Mutations in a minibinder against a DUF1492 domain-containing protein from Blautia

The binder covered a helical surface of the target, a DUF1492 domain-containing protein from Blautia, where leucine, isoleucine and aromatic side chains lay among charged and polar ones. The starting design was a 65-residue minibinder with three helices. All structures came from models, and all effects on binding were computed from them, not measured.

Target sequence: MQNNISIDQKKQYLKSYRSTLWNIQLLEDEIHMFQSFSNTPSYIIHPVCGTQAFTDYTSYRTQIDTQIARLQAKRLESIRYYRKILQCISTIEDPTEQTLLRLKYIHGNTLESIAETLNYSLRQIHNIHRHALEHLTIPAN

Starting design: MKKFSKKFEEQLEKMFEVYERYKDKVDEELFKEMEEYIKKEEKILGDKVPLYKLMEEFLKRRLGQ

Structure prediction before any mutation:
């Protein structure tokens, strides 16, 4: 099965890791917000309900535990994406292409920043990025 | 804001350090077992133990460290 997968599909595959990291941080911020209200006994504010509070500690604790479970599941998901993306990048023979993909899709650098770091023009970096994606083989199901 | 917090970055780094230490010995079945272990421990411990410590405890026990 050859590379019939579009450049956009390859980009989507590579973006999965950092998208998951952003979701993780959003969940952490949400949990920290709930936990900061834990010293407000009867009037814990729910983000959807405004001033409507949890009526007892058990309901409040169950909601926090649910969000923590979501966070932990997302953290494990990030390891799965990390594994898959690194495996794909490692199949590319050109070390410059490998480095570019790692800097962009693992470390989150912009192409402009990568051009400065590697001492290439922005045009050269865009060409290297395109060639890297052309050479990339992502797993079929 | 495109920057992750320092605490978040630190926990990620520790998590991948543990994974990288054992990755050559972790096949898909062992990875699934690790996920199940972590899910069970989460129900008991909540957020009291960081994820990377649960990963490390599991991997050390299963791989003979």
């Amino acid at each position: 099965m050859q590379n019939n997968i579009s450049i956009d599909q390859k980009k989507q595959y590579l973006k999965s890791y950092r998208s998951t990291l952003w979701n993780i941080q959003l969940l952490e911020d949400e949990i920290h917000m709930f936990q900061s209200f834990s010293n407000t006994p009867s009037y814990i504010i729910h983000p959807v309900c405004g001033t409507q509070a949890f009526t007892d500690y058990t309901s409040y604790r169950t909601q926090i535990d649910t969000q923590i479970a979501r966070l932990q599941a997302k953290r494990l998901e990030s390891i799965r994406y990390y594994r898959k993306i690194l495996q794909c990048i490692s199949t590319i023979e050109d070390p410059t292409e490998q480095t570019l993909l790692r800097l962009k899709y693992i470390h989150g650098n912009t192409l402009e920043s990568i051009a400065e770091t590697l001492n290439y023009s922005l045009r050269q970096i865009h060409n290297i990025h395109r060639h890297a994606l052309e050479h990339l083989t992502i797993p079929a199901n | 804001m495109k920057k992750f917090s320092k605490k978040f970055e630190e926990q990620l780094e520790k998590m991948f350090e543990v994974y990288e230490r054992y990755k050559d010995k972790v096949d898909e079945e062992l990875f699934k077992e690790m996920e199940e272990y972590i899910k069970k421990e989460e129900k008991i411990l909540g957020d009291k133990v960081p994820l990377y410590k649960l990963m490390e405890e599991f991997l050390k026990r299963r791989l003979g460290q």

Each variant was made from the running best, initially the starting design, and compared with it. Mutations always refer to the binder.

The first variant, K3L, replaced a lysine in the N-terminal loop that only grazed target W22 and Q25. Predicted affinity was essentially unchanged, and the starting design was kept. Leucine stayed just as peripheral, apparently too far out to bury its hydrophobic surface, and binder F8 lost contact with target Q25.

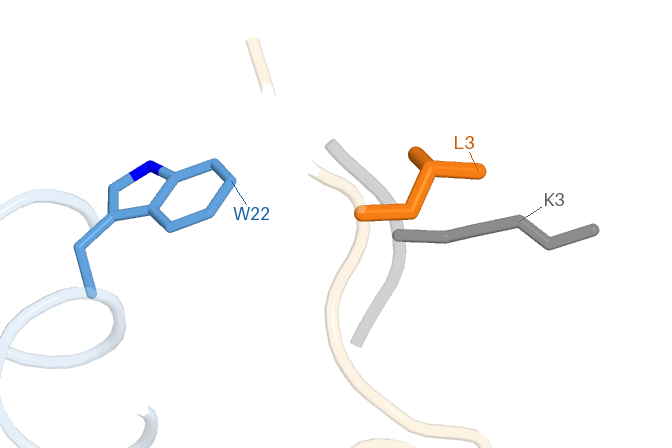
K3L beside target W22, with the old side chain gray, the new one orange and target residues blue. Throughout, dashed lines are the polar contacts of just the one model drawn; the text follows the consensus of the predictions, so the two can differ.

E20F removed a helix 1 glutamate that hydrogen-bonded to target Y82. The variant was predicted to bind about as tightly as the running best and was not retained. Phenylalanine packed against Y82, perhaps compensating for the missing bond. Elsewhere, a backbone hydrogen bond formed from binder V26 to target R83, while one from binder S5 to target Q25 disappeared.

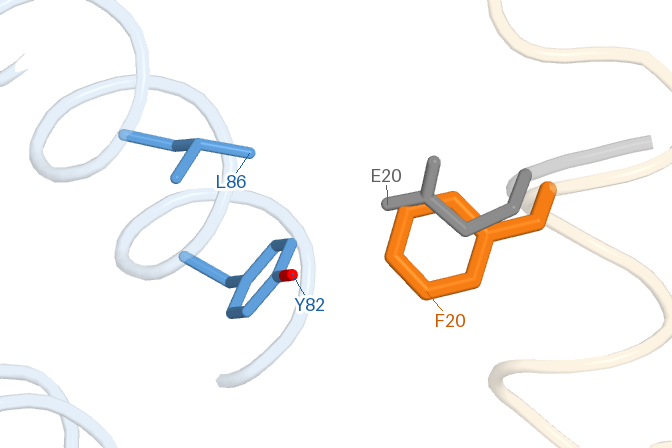
E20F with target Y82 and L86.

F8W+L51Y enlarged two residues: F8 in helix 1, which lay against target L21, I24, Q25 and E28, and L51 in helix 3, which touched target R75. Predicted binding was similar, so neither was kept. The binder shifted, with W8 meeting target E28 and H32 and making a backbone hydrogen bond to R75, and Y51 resting on target Q72 and L76. The larger rings seemed to exchange one set of contacts for another.

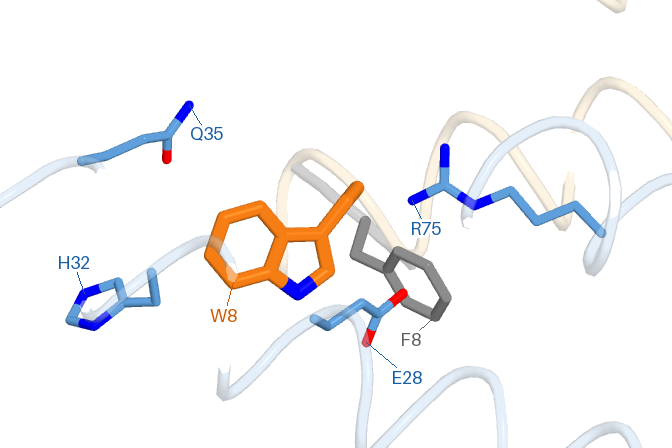
F8W with target E28, H32, Q35 and R75, the old binder superimposed on the new pose.

K3V put a branched side chain at the loop position that skimmed target W22 and Q25. It made no appreciable difference to predicted affinity and was set aside. Valine only brushed Q25, again suggesting little hydrophobic surface within reach.

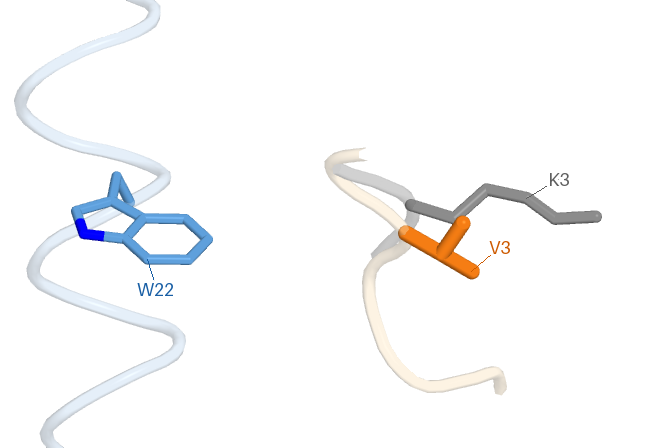
K3V near target W22.

V26R changed a valine in the loop between helices 1 and 2 that had marginal contact with target R83. The mutation was predicted to weaken binding and was dropped. No reliable binding pose emerged, but an arginine this close to R83 could plausibly be repelled by it.

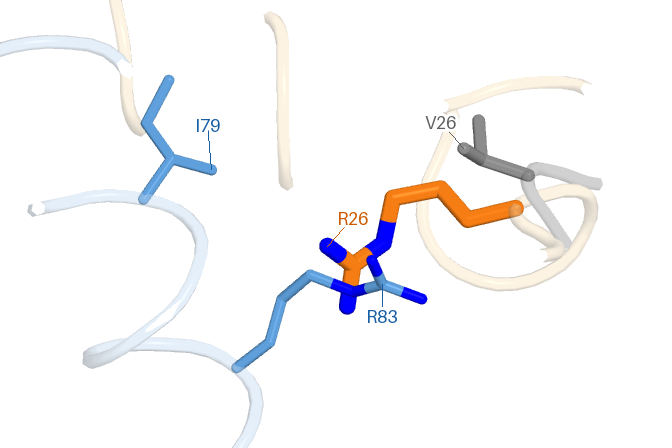
V26R overlaid on the earlier pose, with target I79 and R83.

F8H placed a smaller, polar ring where phenylalanine had contacted target L21, I24, Q25 and E28. Predicted affinity held steady, leaving the running best in place. Histidine still packed on the last three and hydrogen-bonded to target E28 and the backbone of L21. This pocket therefore appeared to accept polar contacts in place of some hydrophobic ones.

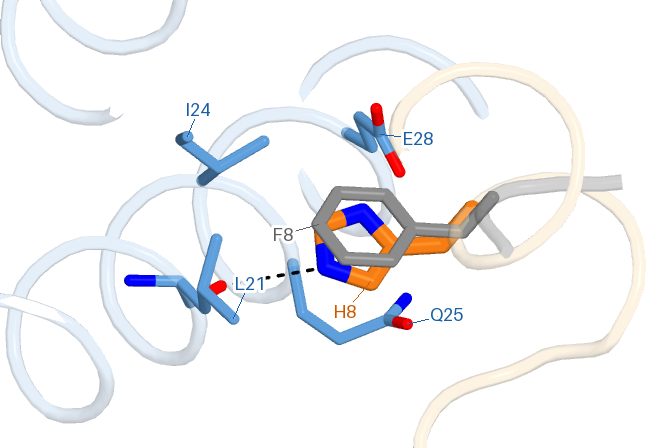
F8H among target L21, I24, Q25 and E28.

E35M altered a helix 2 glutamate that packed on target L76 and formed a salt bridge with target R80. Predicted affinity was lower, and the variant was discarded. The model could not place it with confidence. Methionine can pack against leucine but cannot pair with arginine, so the lost charge was the likely cause.

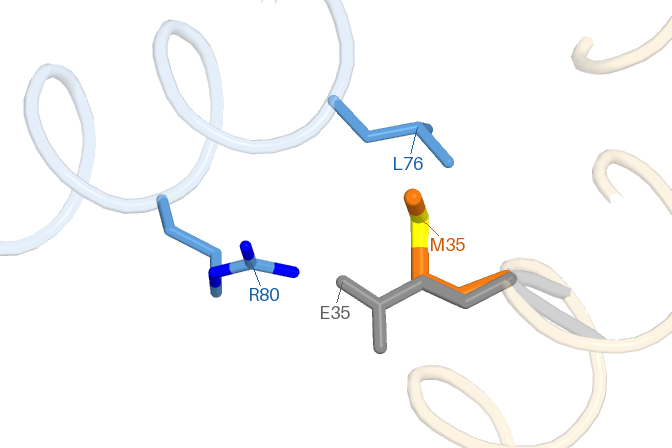
E35M overlaid on the earlier pose, with target L76 and R80.

F8L+L12R changed two helix 1 residues that both touched target L21, with F8 also covering I24, Q25 and E28. This variant was predicted to bind more weakly and was not pursued. Its pose was uncertain. Arginine may have suited the hydrophobic patch poorly, or leucine may have underfilled it, but the effects could not be separated.

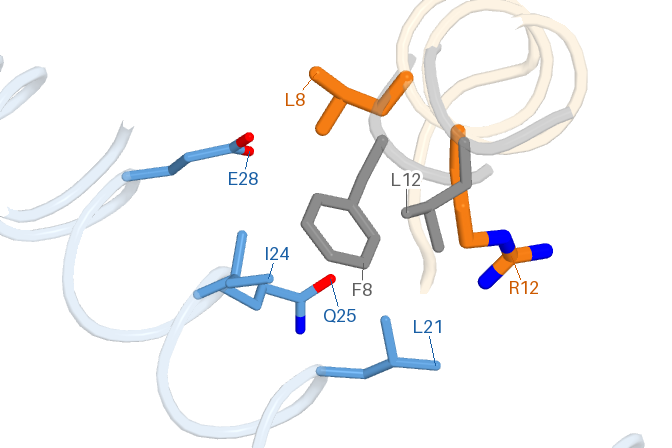
F8L+L12R overlaid on the earlier pose, with target L21, I24, Q25 and E28.

K2L replaced an N-terminal lysine that rested on target W22. The predicted effect on binding was negligible, and lysine stayed. Leucine made no persistent target contact, implying that the original contact had contributed little.

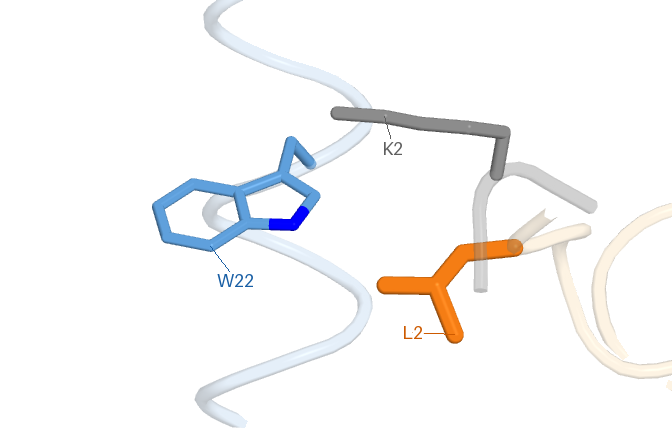
K2L near target W22.

E35D+E42K shortened the glutamate that touched target L76 and R80 and reversed the charge of another helix 2 glutamate, which lay against target Q72. The pair was predicted to weaken binding and was rejected. Without a dependable pose, the cause remained open: aspartate might fall short of R80, and lysine added positive charge near an arginine-bearing helix.

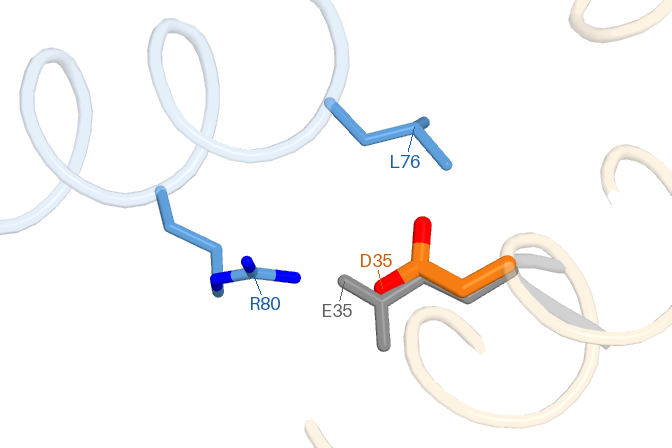
E35D overlaid on the earlier pose, with target L76 and R80.

K2P substituted proline for the lysine lying on target W22. Predicted affinity stayed about level, and the running best stood. Proline preserved the contact, as its ring can pack against an aromatic face, but brought no evident advantage.

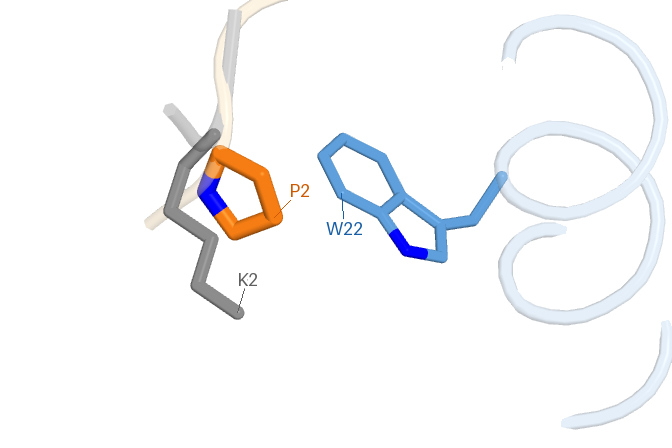
K2P beside target W22.

K3E reversed the charge of the lysine at the fringe of target W22 and Q25. Binding was predicted to be much the same, so the mutation was not adopted. Glutamate barely reached either residue, and the position seemed as indifferent to charge as to hydrophobicity.

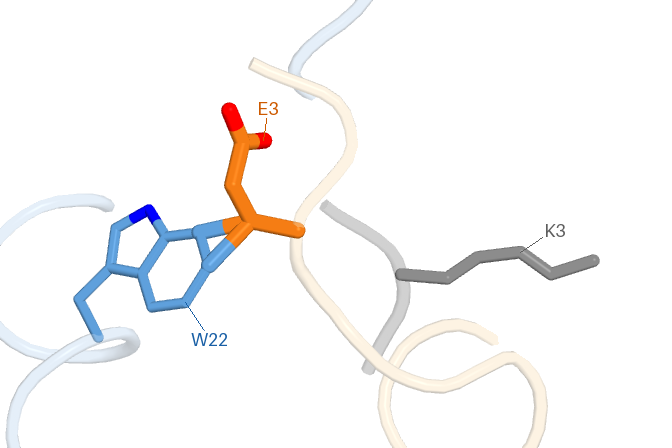
K3E near target W22.

E20W+E42Q replaced the glutamates that hydrogen-bonded to target Y82 and packed on target Q72, respectively. Predicted affinity was comparable to that of the running best, which remained. W20 hydrogen-bonded to Y82 and packed on it and target L86, while Q42 both touched and hydrogen-bonded to Q72. The added contacts gave no net benefit, although neither acidic charge appeared essential.

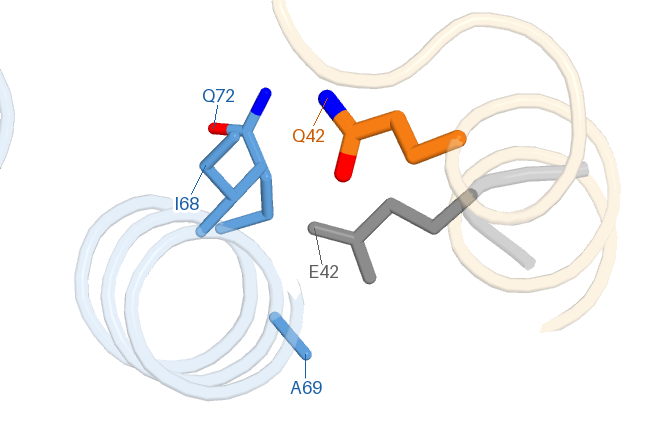
E42Q with target I68, A69 and Q72.

M1F+E42R changed the first residue, which scarcely reached target W22, and the glutamate against target Q72. The variant was predicted to bind more weakly and was abandoned. It had no well-defined pose. Both variants with a basic residue at binder position 42 had now lost ground, possibly through repulsion from target R75, though each carried a second mutation.

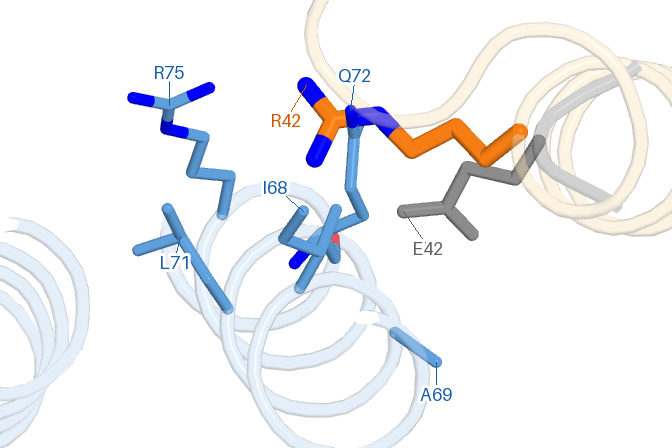
E42R overlaid on the earlier pose, with target I68, A69, L71, Q72 and R75.

F8E introduced an acid in place of the ring that packed on target L21, I24, Q25 and E28. Predicted affinity was higher, and this variant became the running best. E8 retained packing on target I24 and E28 and formed a salt bridge with target R75. The neighboring binder residues rearranged: S5 hydrogen-bonded to target E28 instead of Q25, F4 exchanged target W22 for I24, and L12 left target L21. The salt bridge, unavailable to the other side chains tried here, probably helped outweigh the like charge of target E28 nearby.

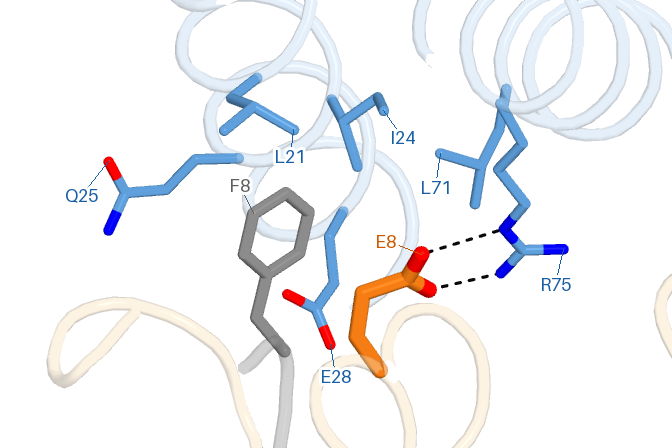
F8E with target L21, I24, Q25, E28, L71 and R75.

E28R+I38V, made on the F8E design, altered two helix 2 residues. Binder E28 formed salt bridges with target R80 and R83, and I38 packed on target L76. Predicted affinity was much lower, and neither mutation was carried forward. No credible pose was obtained. Placing arginine against two arginines was the more obvious liability, but the shorter valine may also have cost packing.

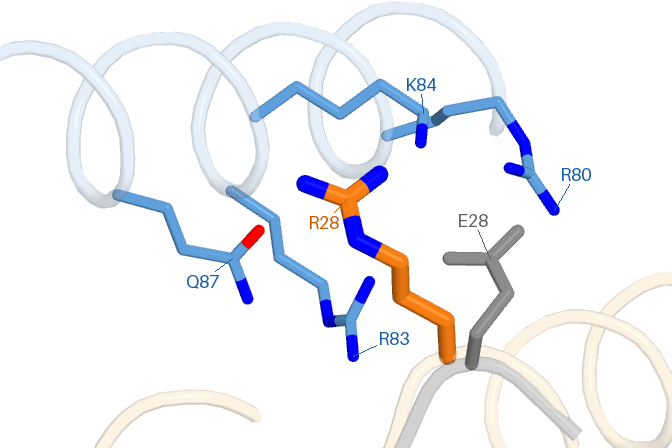
E28R overlaid on the earlier pose, with target R80, R83, K84 and Q87.

M1L+Y19K replaced the terminal methionine, now just brushing target L21, and a helix 1 tyrosine that packed on target I79, Y82 and R83 and hydrogen-bonded to R83. The combination was predicted to weaken binding greatly and was discarded. The binder could not be positioned reliably. Y19K was the likelier cause, since it removed a well-packed ring and brought positive charge toward R83, but it was not tested alone.

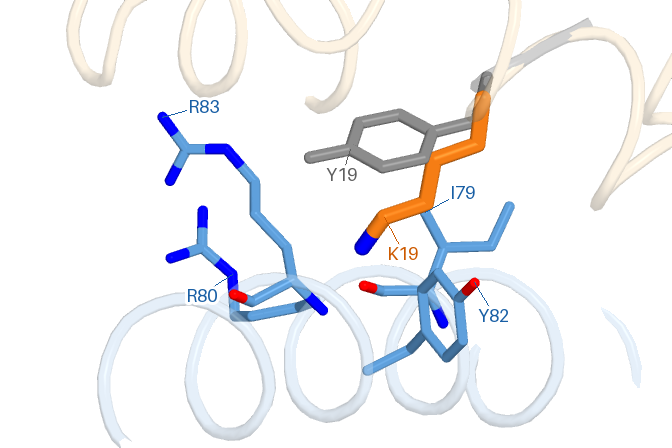
Y19K overlaid on the earlier pose, with target I79, R80, Y82 and R83.

K2P+M15Q changed K2, which had no stable target contact in the F8E design, and M15 in helix 1, which packed on target R75 and I79. The variant was predicted to bind much more tightly and became the running best. P2 packed on target L21, W22 and Q25. Q15 kept the I79 contact and hydrogen-bonded to target S78 and the backbone of R75, while binder K39 and G46 gained contacts with target L76 and Q72, respectively. Glutamine plausibly satisfied polar groups that methionine could not. K2P alone had been neutral, but that was before F8E and with fewer proline contacts, so either mutation or both could have been responsible.

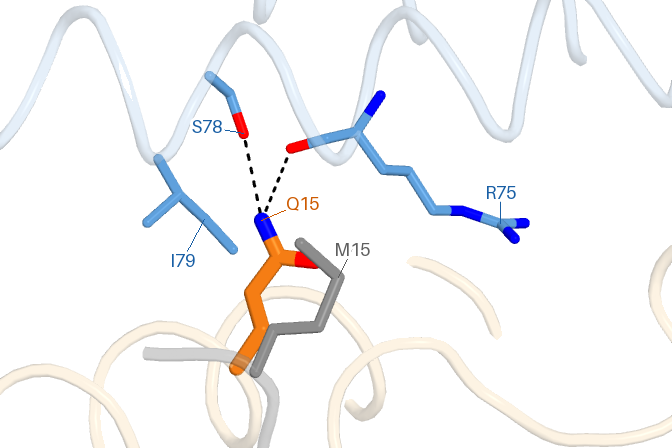
M15Q with target R75, S78 and I79.

E28L, added to that design, replaced the binder glutamate bridging target R80 and R83 with a hydrophobic residue. Predicted affinity fell sharply, and the glutamate was kept. The pose became uncertain. Because leucine introduced no positive charge, losing the two salt bridges was probably damaging in itself.

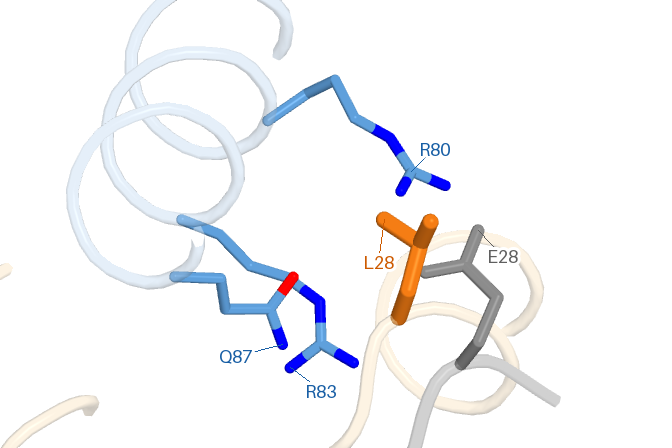
E28L overlaid on the earlier pose, with target R80, R83 and Q87.

The best design overall was K2P+F8E+M15Q. It had a confidently modelled interface and was predicted to bind much more tightly than the starting design.

Final design: MPKFSKKEEEQLEKQFEVYERYKDKVDEELFKEMEEYIKKEEKILGDKVPLYKLMEEFLKRRLGQ

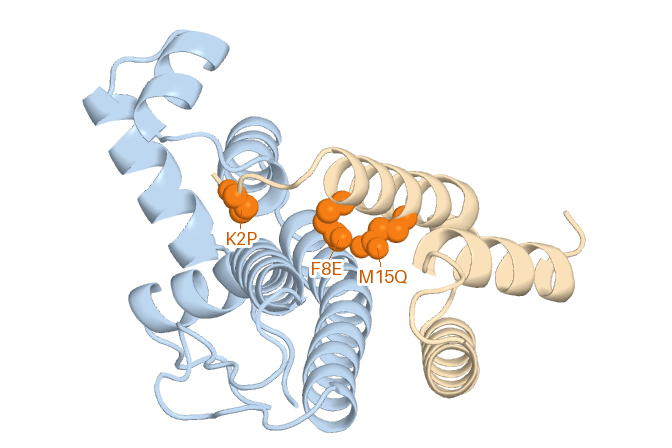
The final complex, with the target pale blue, the binder pale orange and the side chains that differ from the start as orange spheres.

The predictions favored acidic side chains facing the target's arginines: binder E28 against R80 and R83, E35 against R80, and E8 against R75. They also favored glutamine at binder position 15, hydrogen-bonding to target S78 and the R75 backbone, together with proline at position 2 against target L21 and W22. Hydrophobic packing accompanied these polar contacts, with binder F16, Y19, F31 and M55 around target I79, I38 and L51 on target L76, and F4 and L12 on target I24, although none of these was mutated alone. Binder positions 3 and 20 tolerated the substitutions tried without predicted gain. The changes to avoid were removing the acid at binder position 28 or 35 and placing arginine at position 26. On the less certain evidence of paired mutations, basic residues were also disfavored at binder positions 12, 19, 28 and 42.